# Side-chain replacements in a nanobody against an archaeal Roadblock/LAMTOR2 protein

The starting design is a nanobody modelled against a largely helical face of an archaeal Roadblock/LAMTOR2 domain-containing protein. All structures and outcomes here are computed predictions, plausible but untested by experiment.

Target sequence: MKPFFQEFCDKVITLDKSIRFAGIADEDGKLMATAERKGLKPLLNPEERAQYAITAATRQYTRLRWEYLLGRINYAMSHYAKLIRATIPIADENSRLSYVLLLSFDVDGENVHNVIMKKIIPLVRKNMGKFLEEHTRTNP

Starting nanobody: EVQLVESGGGLVQAGESLRLSCAASGSTKSFIWMGWYRQPPGKQREGVAAINRYDKTYYAESVKGRFAISKANAKNTVYLQMNSLRPEDTAVYYCKVSDVYDDYWGQGTQVTVSS

Computed backbone of the complex, before any changes:
Amino acid sequence: MKPFFQEFCDKVITLDKSIRFAGIADEDGKLMATAERKGLKPLLNPEERAQYAITAATRQYTRLRWEYLLGRINYAMSHYAKLIRATIPIADENSRLSYVLLLSFDVDGENVHNVIMKKIIPLVRKNMGKFLEEHTRTNP
Amino acid sequence: EVQLVESGGGLVQAGESLRLSCAASGSTKSFIWMGWYRQPPGKQREGVAAINRYDKTYYAESVKGRFAISKANAKNTVYLQMNSLRPEDTAVYYCKVSDVYDDYWGQGTQVTVSS
């Protein structure tokens, strides 16, 4: 049982009413855990979600390359007509990706930037040690 | 201040059952996650079972079908029913409860299963 990832996703989904989905994928895009807003009909089917996770993980590598100059990346966001998506890379001190937090929000969600920066990012940073410990356990 | 009190551990024979309890005191808030973890002798702590606020349960593969987690919200208590115990289940068992930003751990209770 890998309760940490599921516990983390369950915590994220409660942080704000605008959050539709929270997921953790590893550096290869394999989904480790997901949580969805209760009663929500997902816009993506399971195959589409898996493809998104692979793409989201892959895209982090190009963003992490700039951390030596720009400092730690907080998040990247795509604002669609029907959905806001965001990703938060979870990387070690050498900018090597371990996991990516996948998020989606209601398109009319207010202050999504503040929800990410003031509620979600602090939870991620508080748990950085555990994320990196889990990665070491699976990649000795 | 949240305090967790674990009970129900002890020494039993293989094949017998035990029921662990973990009561949370000093808080009126509902927890998002409640679970049981164990640390076998000479090994790292590992997750055993968990239940979230929507009553979804999670189990380690090694305990599926033998252990059952449940909770009593009115008592802020989580239970672990351990059936068909094996010597490899011998460990210190820890209760954990969590809200969004804070984790709370019990002191641990010894479970020893003799052959």

Numbering is sequential along each chain, and residues belong to the nanobody unless marked as the target's. In CDR1, Trp33 lies across target Pro3, Gln6, Glu7 and Asp10, while Ile32 meets target Asp10, Lys11 and Thr14. In CDR2, Asn52 hydrogen-bonds to target Asp10, and Tyr54 and Tyr58 rest against target Lys38 and Gln6, respectively. Framework Tyr37 touches target Pro3.

In CDR3, Lys96 forms a salt bridge and Ser98 a hydrogen bond with target Glu7. Asp103 pairs with target Lys11, although it also lies near the like-charged target Glu7. Val100 and Tyr101 together cover target Leu15 and Leu123.

## 1. Ala50Pro

Ala50, in CDR2, has no persistent contact with the target. With proline here, predicted affinity is far lower, and the model no longer places the nanobody with confidence. Proline restricts the backbone and lacks an amide hydrogen, so it may distort the strand supporting CDR2.

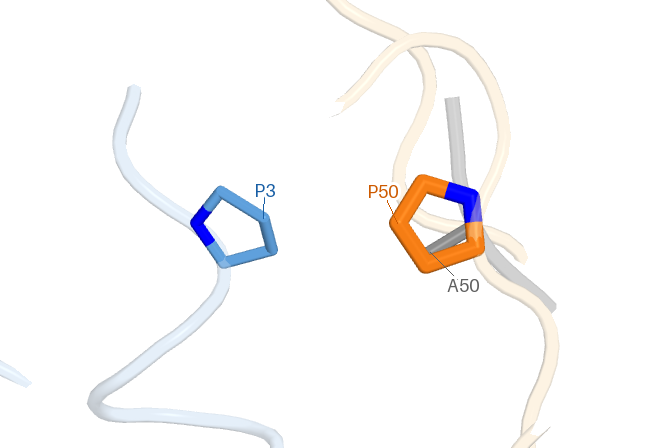
Ala50Pro near target Pro3, with the old side chain in gray, the new one in orange and target residues in blue. Only one of the repeated predictions is pictured each time, with dashes for its possible hydrogen bonds; the text goes by what most predictions agree on, which may be fewer bonds.

## 2. Tyr58Gln

Glutamine replaces the CDR2 tyrosine that rests against target Gln6. The modelled interaction gets much weaker, and the starting design remains the incumbent. No reliable binding geometry emerges, but the ring plausibly supplies a broad surface that a flexible amide cannot.

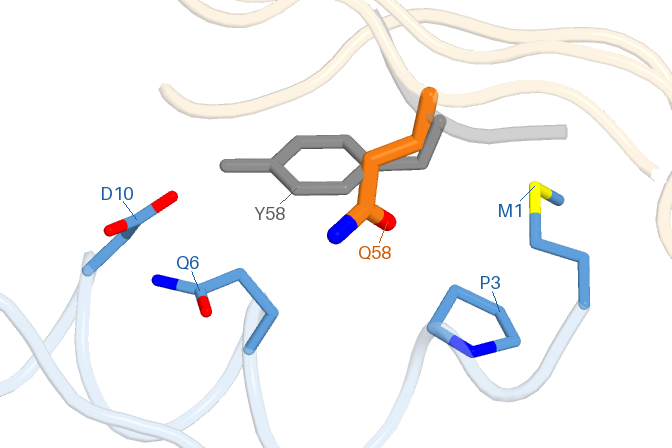
Tyr58Gln with target Met1, Pro3, Gln6 and Asp10.

## 3. Arg53Tyr

Arg53, in CDR2, only grazes target Thr14. Its replacement by tyrosine is predicted to be beneficial, and this candidate becomes the incumbent. The ring lies against target Ile13 and Thr14, and Asn52 gains close contact with target Asp10. An aromatic side chain probably suits this partly nonpolar patch better than a mobile, charged one.

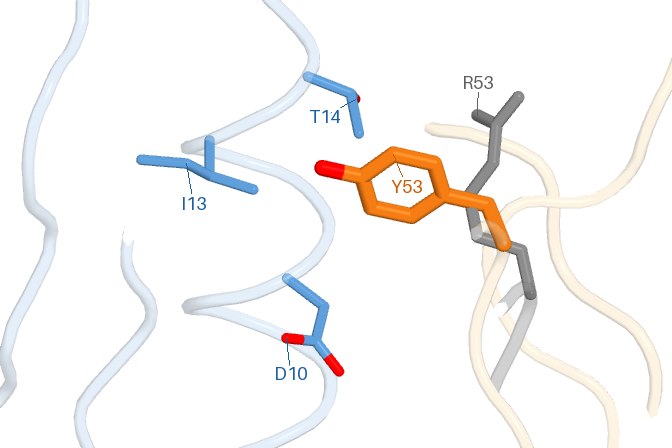
Arg53Tyr beside target Asp10, Ile13 and Thr14.

## 4. Tyr54Gln

The neighboring Tyr54 leans on Lys38 in a target loop. Glutamine gives higher predicted affinity and is carried forward. It only brushes target Lys38, and Asn52 loses its recently gained packing against target Asp10, so the contacts do not explain the improvement.

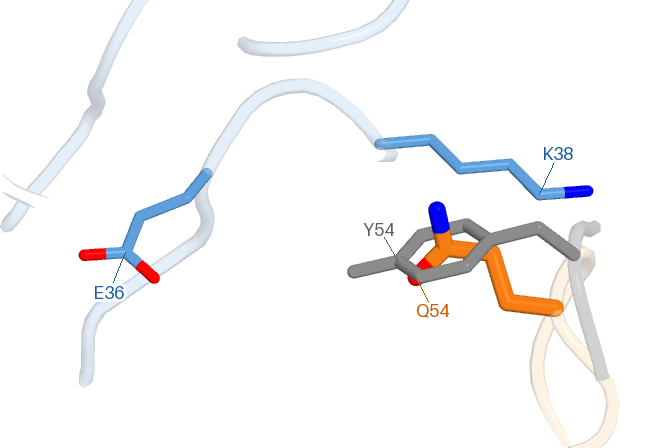
Tyr54Gln with target Glu36 and Lys38.

## 5. Tyr53Asn and Tyr58Asn

Asparagines replace both Tyr53, which now contacts target Asp10 and Thr14, and Tyr58, which contacts target Gln6. The predicted effect is strongly negative, so both tyrosines stay. The nanobody's placement becomes uncertain, perhaps because two packing surfaces disappear. Neither replacement can be blamed individually, although candidate 2 already shows that position 58 is sensitive.

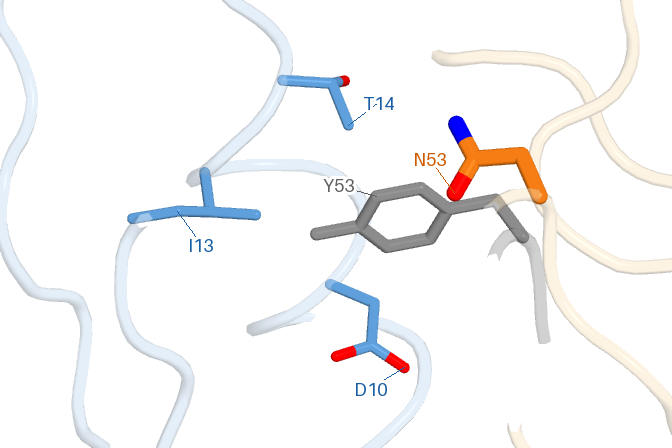
Tyr53Asn with target Asp10, Ile13 and Thr14.

## 6. Tyr101Val

In the incumbent's CDR3, Tyr101 sits against target Leu15, Pro122 and Leu123 and hydrogen-bonds to the backbone of target Lys119. Valine is predicted to be deleterious and is not kept. It makes only a backbone hydrogen bond to target Lys126, and Val100 loses contact with target Leu123. Valine is hydrophobic but seems too short to span this patch, and it has no hydroxyl.

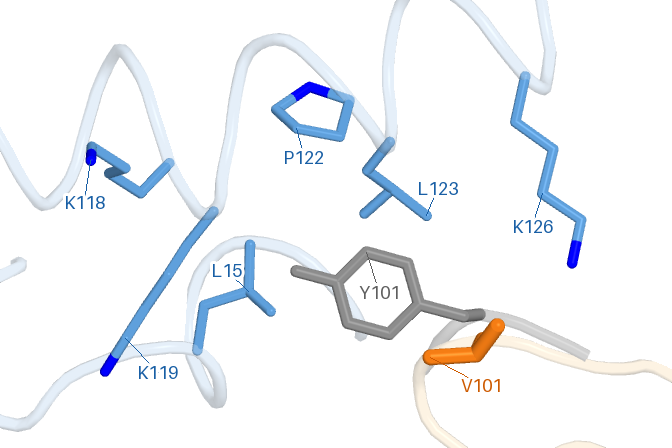
Tyr101Val with target Leu15, Lys119, Pro122, Leu123 and Lys126.

## 7. Trp33His

Histidine replaces the CDR1 tryptophan spanning target Pro3, Gln6, Glu7 and Asp10. Predicted affinity is much lower, and the incumbent stands. His33 still touches target Glu7 and Asp10 and hydrogen-bonds to the latter, but no longer reaches target Pro3 or Gln6. Elsewhere, Val100 loses target Leu123, while contacts appear with target Met1 and Lys126. These gains apparently cannot offset the coverage lost with the larger ring.

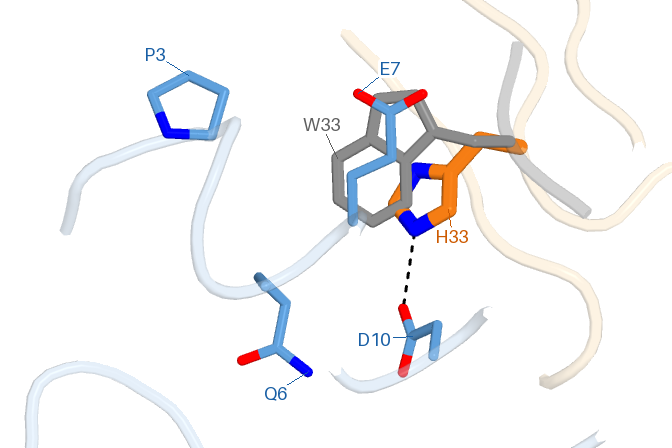
Trp33His against target Pro3, Gln6, Glu7 and Asp10.

## 8. Asp99Tyr

Asp99, in CDR3, makes marginal contact with target Lys11. The modelled interaction gets stronger with tyrosine, which joins the incumbent. Tyr99 hydrogen-bonds through its backbone to target Lys11, Ser98 gains packing against target Glu7, and Tyr37 loses target Pro3. Since the ring itself has no evident partner, the benefit may come from a shift in the loop.

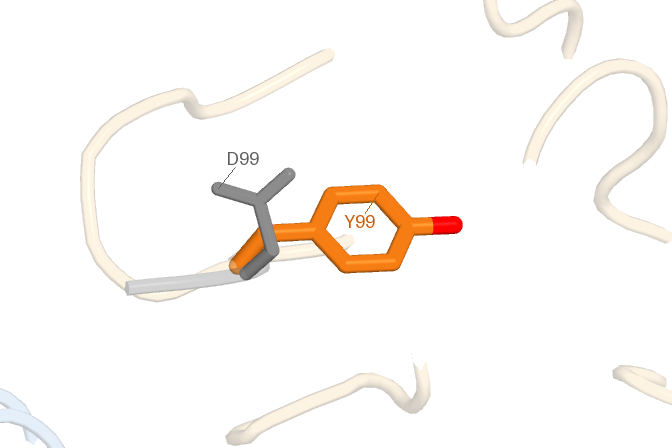
Asp99Tyr, with no target residue near enough to be drawn.

## 9. Asp102Glu

This replacement lengthens an acidic CDR3 side chain that just reaches target Lys126. It is predicted to be neutral, and aspartate stays. Glu102 finds no lasting target contact, suggesting that the extra reach is of little use.

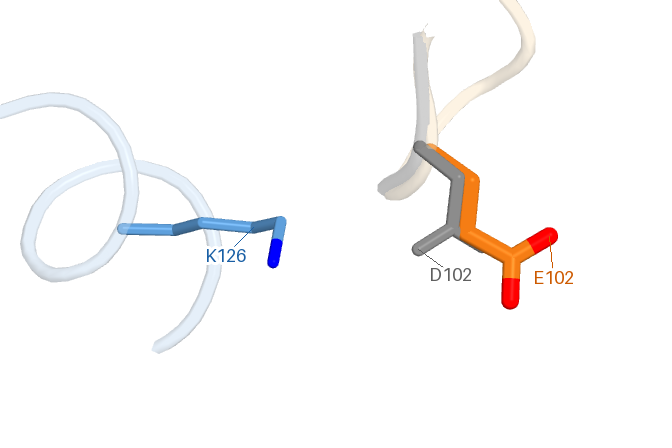
Asp102Glu near target Lys126.

## 10. Tyr101Glu

Glutamate replaces the tyrosine that covers target Leu15, Pro122 and Leu123 and bonds to the backbone of target Lys119. The predicted effect is negative, leaving the incumbent unchanged. Those contacts give way to a backbone hydrogen bond with target Lys126, and Val100 loses target Leu123. Asp102 gains a salt bridge to target Lys126, but this seems a poor exchange for the ring's interactions.

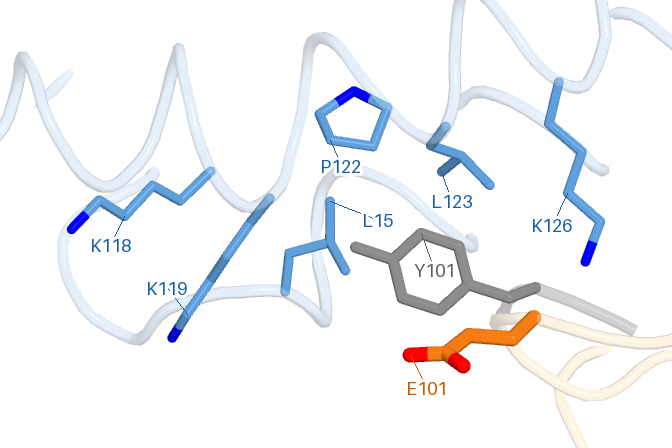
Tyr101Glu with target Leu15, Lys119, Pro122, Leu123 and Lys126.

## 11. Tyr101Val alongside Tyr99

With Tyr99 now present, valine again replaces Tyr101, whose partners remain target Leu15, Lys119, Pro122 and Leu123. Predicted affinity is far lower than the incumbent's, and tyrosine is retained. As before, the Val101 backbone bonds to target Lys126 and Val100 loses target Leu123. That recurring loss suggests Tyr101 also helps position its neighbor.

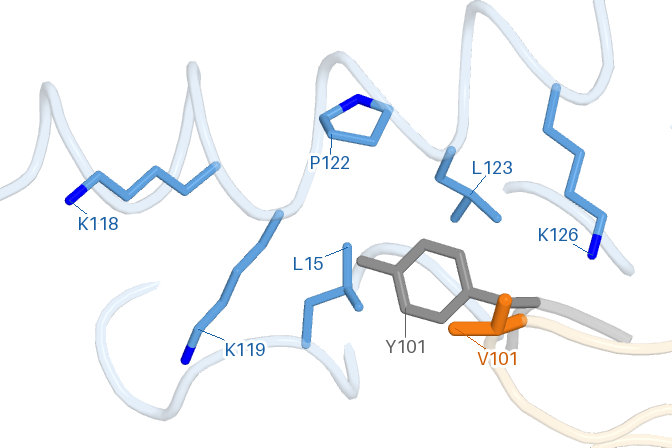
Tyr101Val beside target Leu15, Lys119, Pro122, Leu123 and Lys126.

## 12. Phe31Ile and Val100Gln

Phe31, in CDR1, has no stable target contact, whereas Val100, in CDR3, touches target Leu15 and Leu123. Together the replacements have a positive predicted effect, and both enter the incumbent.

Gln100 keeps contact with target Leu15 and hydrogen-bonds to both the backbone and the side chain of target Thr14, while Ile31 has no regular partner. Asp102 gains a salt bridge to target Lys126, but Ser98 loses its packing against target Glu7 and Tyr99 its bond to target Lys11. The glutamine's hydrogen bonds are a plausible contribution, though the two replacements cannot be separated here.

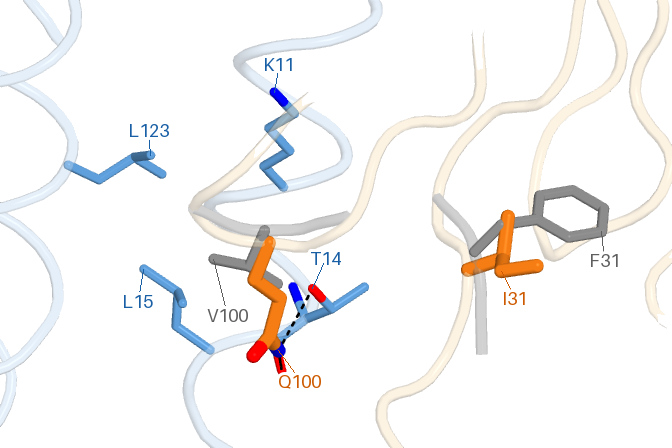
Val100Gln and Phe31Ile, with target Lys11, Thr14, Leu15 and Leu123.

## 13. Gln100Met

Methionine replaces the glutamine that bonds to target Thr14 and touches target Leu15. The modelled interaction gets weaker, so glutamine stays. Met100 lies along target Lys11, Thr14 and Leu15 without the hydrogen bonds. Because the side chains are similar in size, the comparison suggests that the amide's polar contacts matter.

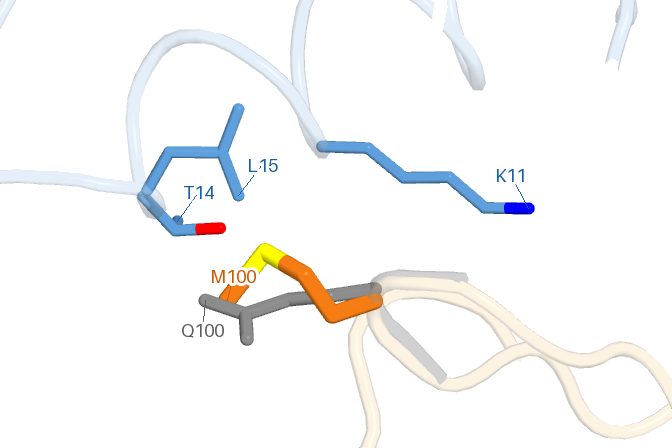
Gln100Met with target Lys11, Thr14 and Leu15.

## 14. Trp33Asp

Trp33 still spans target Pro3, Gln6, Glu7 and Asp10, and now also hydrogen-bonds to the last of these. Aspartate is predicted to be strongly deleterious and is not adopted. The packing disappears, and Asp33 puts a negative charge beside target Asp10. Ser98 loses its hydrogen bond to target Glu7, although Tyr37 gains one and Gln54 settles against target Lys38. Lost coverage and charge repulsion probably both contribute.

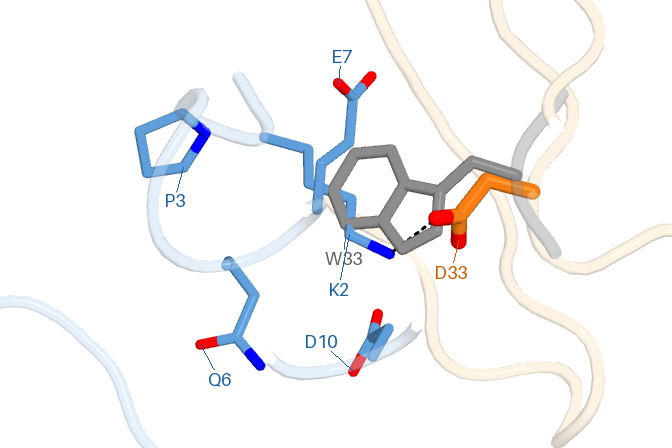
Trp33Asp with target Pro3, Gln6, Glu7 and Asp10.

## 15. Asp102Glu alongside Ile31 and Gln100

Asp102 now forms a salt bridge with target Lys126. With glutamate, predicted affinity is essentially unchanged, and the incumbent is kept. Glu102 holds no consistent target contact, which implies that the bridge contributes little.

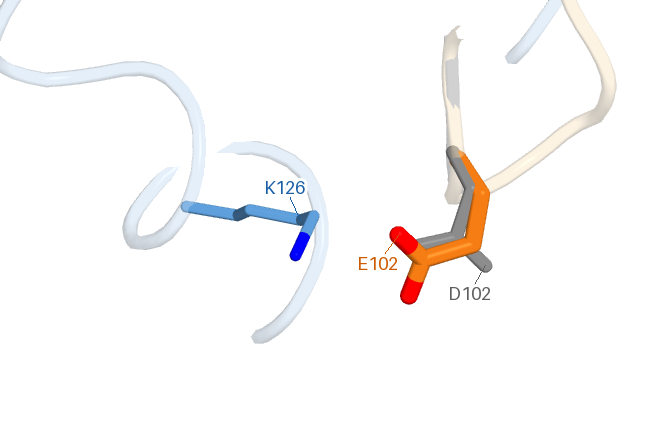
Asp102Glu with target Lys126.

## The final design and what the predictions favor

The best design is candidate 12, carrying Phe31Ile, Arg53Tyr, Tyr54Gln, Asp99Tyr and Val100Gln. Its predicted affinity is far higher than that of the starting design, and its interface is modelled with confidence.

Final nanobody: EVQLVESGGGLVQAGESLRLSCAASGSTKSIIWMGWYRQPPGKQREGVAAINYQDKTYYAESVKGRFAISKANAKNTVYLQMNSLRPEDTAVYYCKVSYQYDDYWGQGTQVTVSS

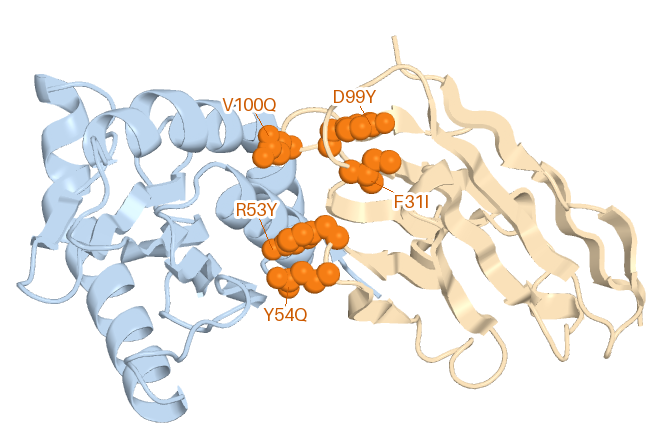
The final complex, with the target in pale blue, the nanobody in pale orange and the side chains that differ from the start as orange spheres.

The predictions favor large aromatic side chains where they can lie against the target's helices: Trp33 over target Pro3, Gln6, Glu7 and Asp10, Tyr53 by target Thr14, Tyr58 by target Gln6, and Tyr101 over target Leu15, Pro122 and Leu123. At position 100 they favor an amide that hydrogen-bonds to target Thr14. Gln54 and Tyr99 are also preferred, for less clear reasons. Ile32, Asn52, Lys96, Ser98 and Asp103 supply packing and polar contacts around target Glu7, Asp10 and Lys11, but their importance is untested.

The predictions disfavor proline at position 50, the smaller side chains tried at 33, 58 and 101, methionine in place of Gln100, and an acid at 33 beside target Asp10. Either acid serves at 102, and contacts with target Lys126 are not expected to compensate for lost aromatic packing.